A histidine sits beside an arginine in a short loop between two helices of the target, the Na+-translocating membrane potential-generating system MpsC domain-containing protein from Paenibacillaceae. A helical minibinder of 94 residues is modelled against this surface.

Target sequence: MMIAKGNEMTELKKLLSRFYNEVNKEIYGFGVNQLKISIEDNIIHFLVKHQRIVALKALELRHASTKLAVDHALHSEFKLRFLEKVEAETDLKVVSILRDYDPSTEWASTLAILE

Starting binder: DEDEEDEDELIALFAARLAAIQRNGGDPNELIVLLGELLQFVFPPAPSGDPSLRRIYREITSREHLEDLAETLTFDDIVQLIEFLLRLGRRRAQ

A model of the two together, with the target as the first chain:
Amino acid sequence: MMIAKGNEMTELKKLLSRFYNEVNKEIYGFGVNQLKISIEDNIIHFLVKHQRIVALKALELRHASTKLAVDHALHSEFKLRFLEKVEAETDLKVVSILRDYDPSTEWASTLAILE
Amino acid sequence: DEDEEDEDELIALFAARLAAIQRNGGDPNELIVLLGELLQFVFPPAPSGDPSLRRIYREITSREHLEDLAETLTFDDIVQLIEFLLRLGRRRAQ
Repeated sequence: MMIAKGNEMTELKKLLSRFYNEVNKEIYGFGVNQLKISIEDNIIHFLVKHQRIVALKALELRHASTKLAVDHALHSEFKLRFLEKVEAETDLKVVSILRDYDPSTEWASTLAILE
Repeated sequence: DEDEEDEDELIALFAARLAAIQRNGGDPNELIVLLGELLQFVFPPAPSGDPSLRRIYREITSREHLEDLAETLTFDDIVQLIEFLLRLGRRRAQ
């Protein structure tokens, strides 16, 4: 089979997609509904849609400090578990992971910056 | 790794307490006590690093904050929050 760099990119995106879904299931209890992976130069971007946790929305009413702590712990834990999978199964060297989630629209953006 | 195994055992004990509370009539006082203990487990009051995180973690693990949660969240909200915190606290989730 003569499939050059297109196949290698496709396989990398499949692997990264599996990592993202696994970590999402570990933390949220479910995988993602949509996932698009874009790779340009030293940047990998994950554009994701996944269900929110209703209990976290309830914290927005009168518990901003709890929501901030939970969001921070969630993002920190996602980054750690995702990085562990990347480092275990790829040669990628990740310098930074930036992530945000908008629960009102259920969209998330995760940006991995490589060396 | 012995620290991860100890934390997994504690998470399993927290999960068993939640199940027991729900099986035994859902006493809201027992649920709030469980939430408070789990919050201290997931957000220890003196985390390393960012000083603003230390302040926030100290606030959310305080008795005053726990009483405020008990006043404003429903039983089902607290159950869902506990279930989420159990997932967040579990290391190398499977």

All structures and binding outcomes here are computational predictions, not measurements. Each mutant is compared with the parent, the best design up to that point. Swaps are always in the binder, and target residues are marked as such.

## Mutant 1

Problem: Q80 hydrogen-bonds to the backbone of target A55, and R87 lies against target I27, Y28 and G29. What does Q80N+R87K do?

Solution: The calculation disfavors it. No reliable pose emerges. Both new side chains are shorter and may fall short of their partners, but their effects cannot be separated.

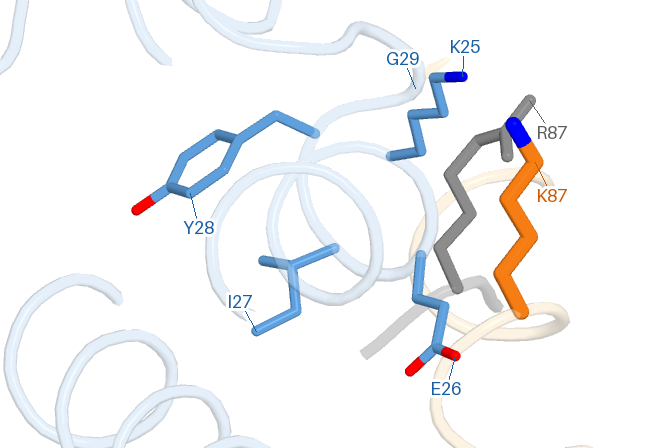
R87K beside target K25 through G29, with the old side chain gray, the new one orange and target residues blue. Only one of the repeated predictions is pictured each time, with dashes for its possible hydrogen bonds; the discussion ignores those that don't recur across predictions.

## Mutant 2

Problem: H65 hydrogen-bonds to target T66, while L73 grazes target A58, L59 and H63. How does H65N+L73F fare?

Solution: It is a much poorer predicted binder. The model cannot place it with confidence, so contacts offer no explanation.

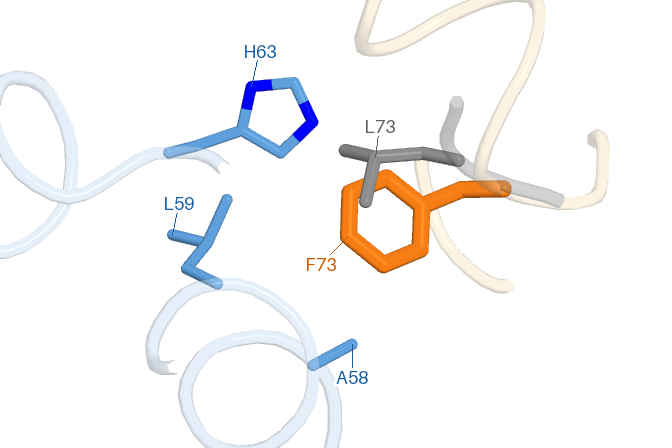
L73F with target A58, L59 and H63.

## Mutant 3

Problem: F84 rests against target I27, I53, L56, V70 and L74. What follows from F84A?

Solution: The swap is expected to enhance affinity greatly, and this mutant becomes the parent. A84 only brushes target I53. Elsewhere, L73 settles on target L59 and D77 on target A55, while L53, I56 and Y57 lose their packing. The ring may have been too bulky to let the binder seat well, despite its hydrophobic surroundings.

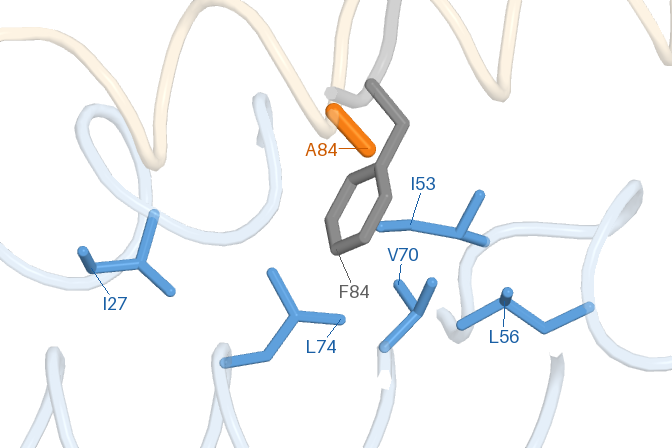
F84A among target I27, I53, L56, V70 and L74.

## Mutant 4

Problem: R87 now touches target E26 and G29 and hydrogen-bonds to the backbone of target I27 and Y28. The backbone of R90 bonds to target R81. What about R87K+R90E?

Solution: This pair is strongly disfavored by the calculation. K87 still touches target E26 but loses the bonds to target I27 and Y28, and E90 hardly reaches target R81. Lysine keeps the charge but lacks arginine's broad hydrogen-bonding group, which may explain part of the loss.

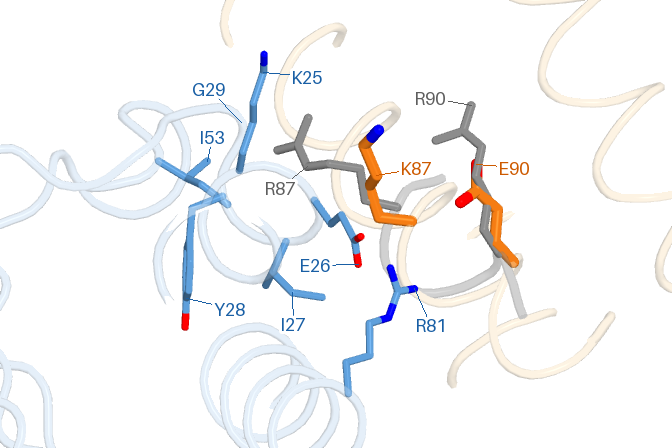
R87K+R90E with target K25 through G29, I53 and R81.

## Mutant 5

Problem: F43 lies on target A69, V70 and A73, and E59 hydrogen-bonds to target S65. How does F43Y+E59A compare?

Solution: Expected affinity falls sharply. Neither new residue holds a steady contact. A hydroxyl may suit the nonpolar patch poorly, and alanine cannot make the side-chain hydrogen bond; either could be responsible.

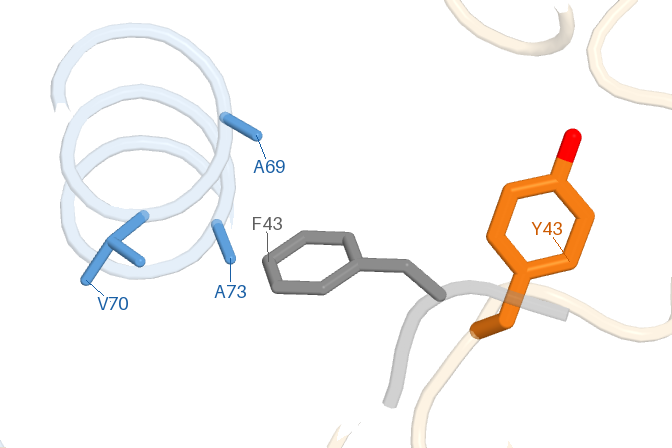
F43Y with target A69, V70 and A73.

## Mutant 6

Problem: A84 only just reaches target I53. What happens with A84Q?

Solution: The result is a far poorer predicted binder. Q84 contacts target I53 and bonds to the backbone of target I27, but R87 loses its own bond there, and D77 and L81 lose packing. As with phenylalanine, a larger residue seems to gain contacts at its neighbors' expense.

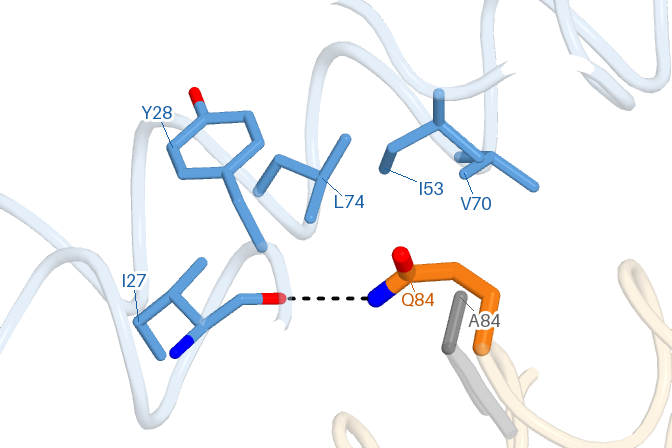
A84Q with target I27, Y28, I53, V70 and L74.

## Mutant 7

Problem: F43 covers target A69, V70 and A73, whereas R92 has no lasting partner. What is the effect of F43V+R92Y?

Solution: It is expected to reduce affinity. V43 reaches only target A69, and Y92 finds no steady partner either. Valine is probably too small to cover the patch, although the swap is not tested alone.

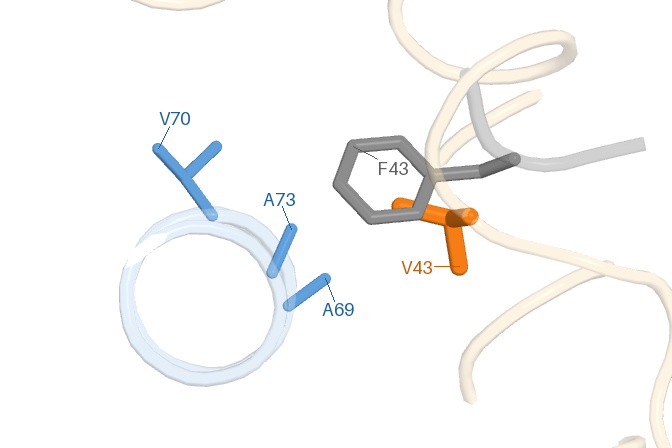
F43V with target A69, V70 and A73.

## Mutant 8

Problem: P28 makes no stable target contact. T72 leans on target R62 and hydrogen-bonds to target H63. Where does P28K+T72D stand?

Solution: Predicted binding is about unchanged, and the parent stays. D72 forms a salt bridge with target R62 and keeps the bond to target H63, while K28 remains unengaged. The new charge pairing brings no net gain in this combination.

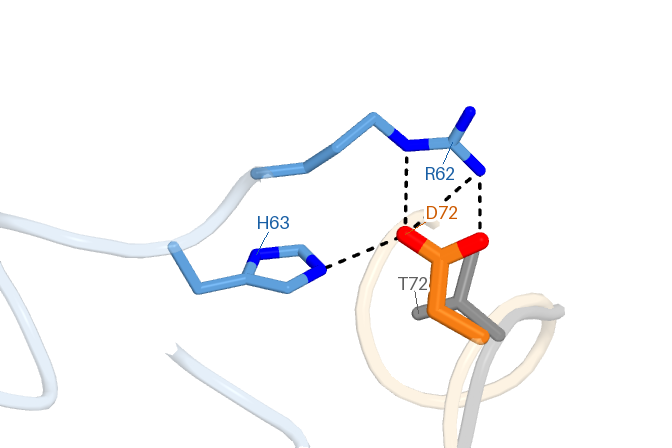
T72D with target R62 and H63.

## Mutant 9

Problem: L73 sits against target A58 and L59, and A84 grazes target I53. What comes of L73F+A84M?

Solution: The calculation heavily disfavors this mutant and yields no dependable pose. Both swaps add bulk, so crowding is plausible. This would fit the earlier results at 84, though L73F may contribute too.

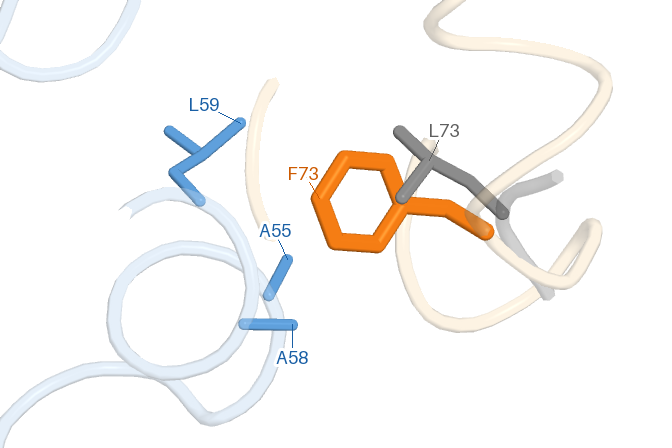
L73F with target A55, A58 and L59.

## Mutant 10

Problem: L69 rests on target H63. How does L69N affect binding?

Solution: A large drop in affinity is expected, and the pose becomes uncertain. Asparagine is close to leucine in size but polar, which suggests that the histidine ring needs a hydrophobic partner here.

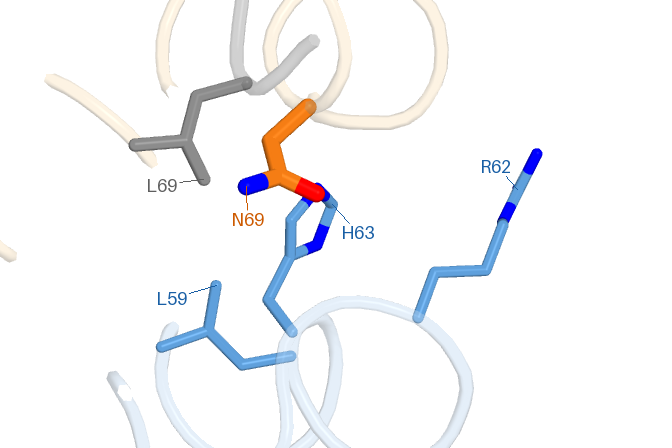
L69N, overlaid on the parent's pose, with target L59, R62 and H63.

## Mutant 11

Problem: I60 contacts target S65 and T66, and D77 contacts target A55. What does I60V+D77A bring?

Solution: It makes a much poorer predicted binder. V60 keeps both partners, but A77 scarcely meets target A55, and L81 slips off target L59. Trimming these side chains may loosen the fit, with neither swap singled out.

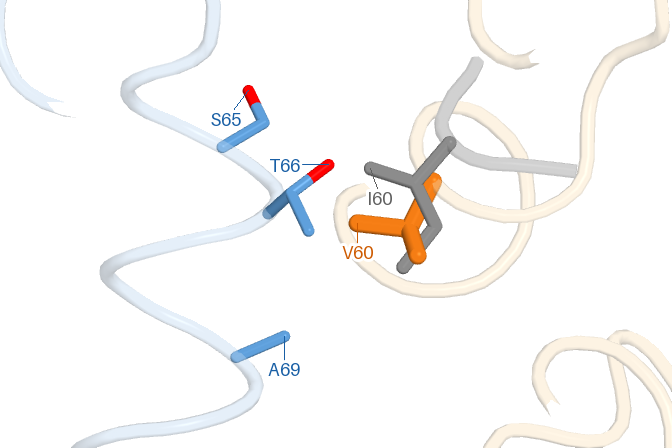
I60V with target S65, T66 and A69.

## Mutant 12

Problem: D68 touches target H63, and D77 touches target A55. How is D68Y+D77Q judged?

Solution: The calculation disfavors it by a wide margin. Both new residues keep those partners, yet L69 loses its packing on target H63 and T72 its hydrogen bond there. The larger side chains may displace their neighbors, and the loss of two negative charges could also matter.

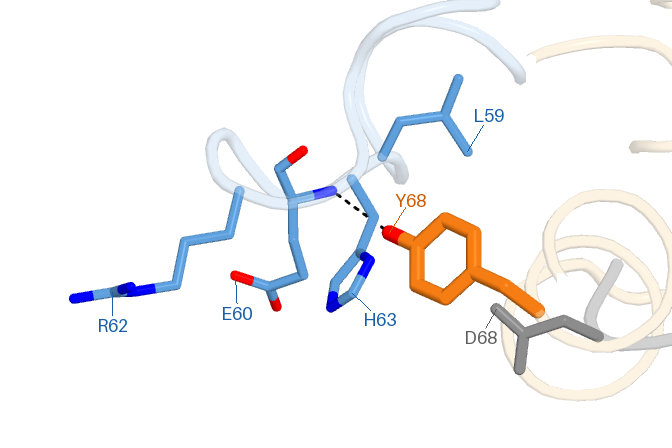
D68Y with target L59, E60, R62 and H63.

## Mutant 13

Problem: I56 brushes target S65, while R87 engages target E26 through G29. What results from I56L+R87E?

Solution: Affinity is expected to fall steeply. No trustworthy pose is found. The charge reversal is the more drastic swap, but this pair alone cannot assign the cause.

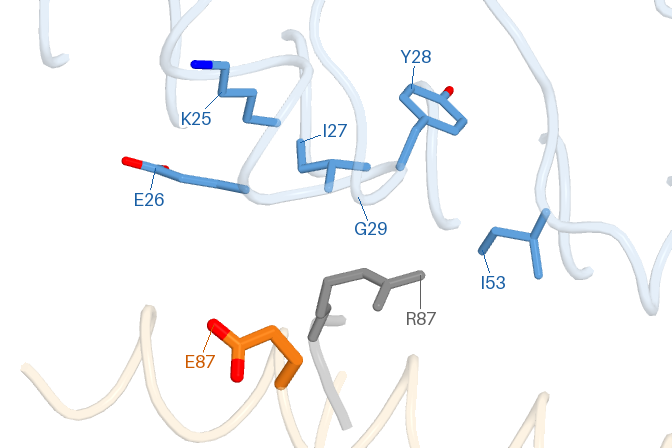
R87E with target K25 through G29 and I53.

## Mutant 14

Problem: R87 bonds to the backbone of target I27 and Y28, next to target E26. What does R87E do by itself?

Solution: It too is a far poorer predicted binder, again without a reliable pose, so I56L is not needed for the loss. Glutamate cannot donate hydrogen bonds to backbone carbonyls and probably repels target E26.

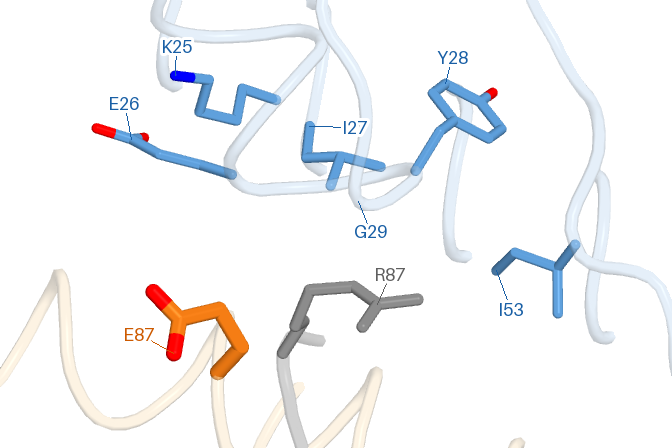
R87E alone, with target K25 through G29 and I53.

## Mutant 15

Problem: L81 nestles against target A55 and L59. How does L81K fare?

Solution: The swap is strongly disfavored by the calculation, which cannot settle on a pose. Placing a charge against these nonpolar residues is likely costly.

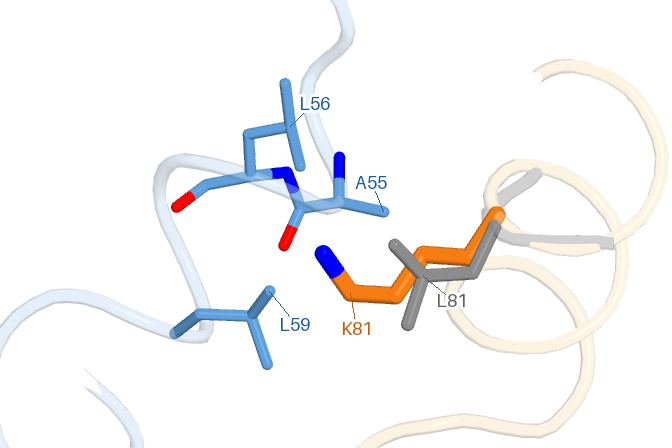
L81K, overlaid on the parent's pose, with target A55, L56 and L59.

## Mutant 16

Problem: H65 touches target H63 and hydrogen-bonds to target T66. T72 meets target R62 and H63. What about H65S+T72D?

Solution: The calculation favors this mutant, and it becomes the parent. S65 only grazes target T66, while D72 lies against target R62 and H63, forming a salt bridge with the first and a hydrogen bond with the second. A smaller residue at 65 may let this region fit better. Since T72D made no difference alongside P28K and neither swap is tested alone, the credit belongs to the pair.

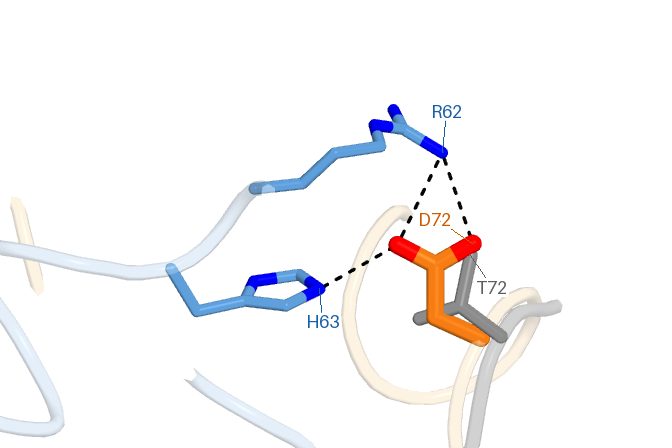
T72D with target R62 and H63.

## Mutant 17

Problem: I56 makes only glancing contact with target S65. What does I56R change?

Solution: Reduced affinity is expected. R56 merely skims target S65 and L68, so the contacts do not explain the decline.

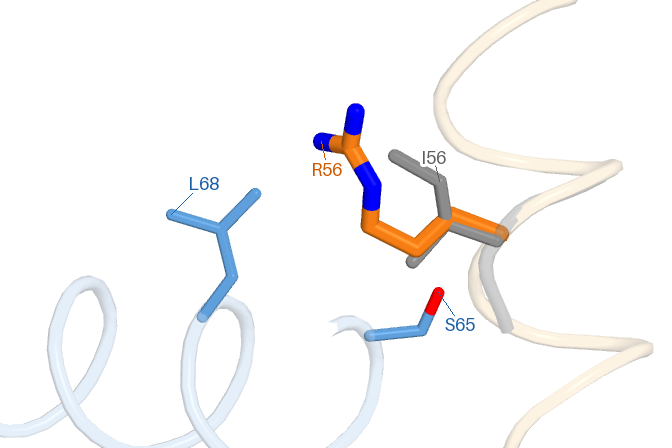
I56R with target S65 and L68.

## Mutant 18

Problem: I56 and A84 lightly touch target S65 and I53, respectively. How does I56R+A84Q compare?

Solution: This is a much poorer predicted binder, with no dependable pose. Each swap was disfavored separately, and neither appears to rescue the other.

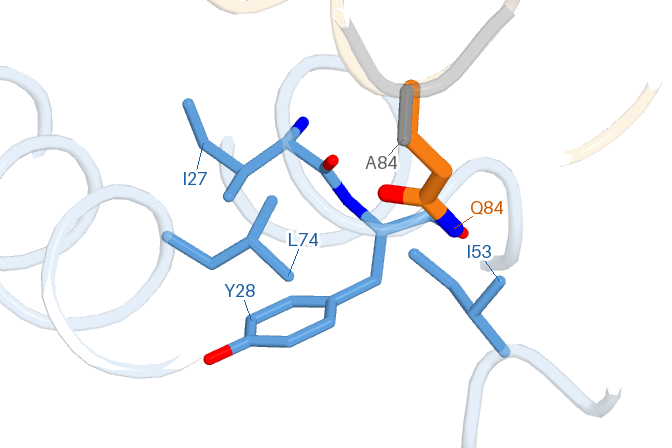
A84Q, overlaid on the parent's pose, with target I27, Y28, I53 and L74.

## Mutant 19

Problem: L53 has no steady target contact in this parent. What follows from L53M?

Solution: The calculation finds essentially no difference, and the parent stays. M53 also has no lasting partner, which probably explains why a similar hydrophobic residue is tolerated.

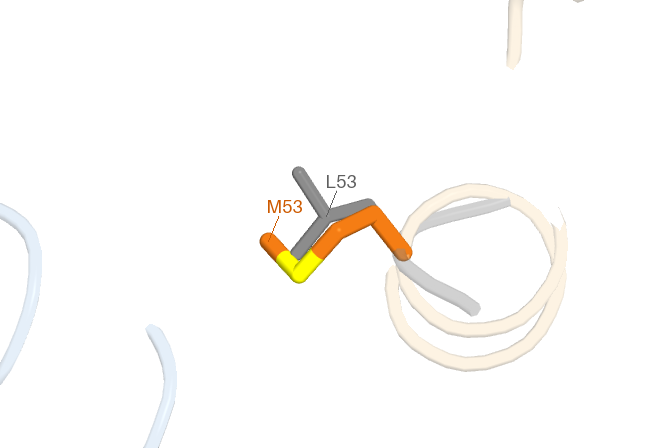
L53M, with no target residue near enough to be drawn.

## What the target wants

The best design is mutant 16, carrying F84A+H65S+T72D. It is a far better predicted binder than the start, and its interface is modelled with confidence.

Final binder: DEDEEDEDELIALFAARLAAIQRNGGDPNELIVLLGELLQFVFPPAPSGDPSLRRIYREITSRESLEDLAEDLTFDDIVQLIEALLRLGRRRAQ

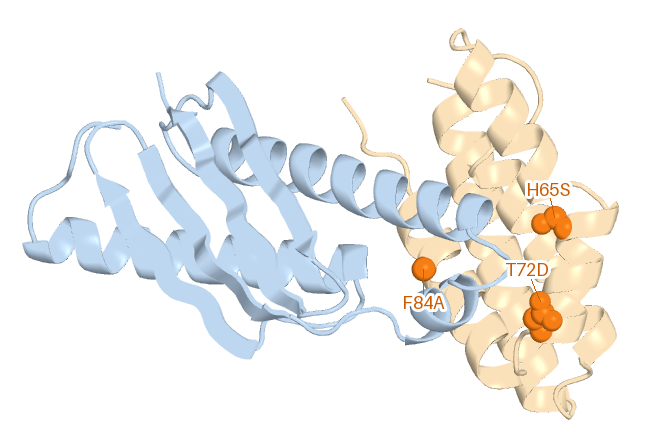
The final complex, with the target pale blue, the binder pale orange and the changed side chains as orange spheres.

The predictions favor alanine at binder position 84 and arginine at 87, where it bonds to the backbone of target I27 and Y28. They favor leucine at 69 against target H63 and at 81 against target A55 and L59. Paired swaps also support, less directly, phenylalanine at 43 over target A69, V70 and A73.

Near target R62 and H63, serine at 65 and aspartate at 72 are favored together, and both D68 and D72 form salt bridges with target R62. Binder E59, I60, L73, D77, Q80 and L88 complete the modelled interface, though none is tested alone.

The predictions argue against bulk at 84, a negative charge at 87, polar or charged replacements for L69 and L81, and arginine at 56. On this target, an added contact is worth little if it costs the neighboring residues theirs.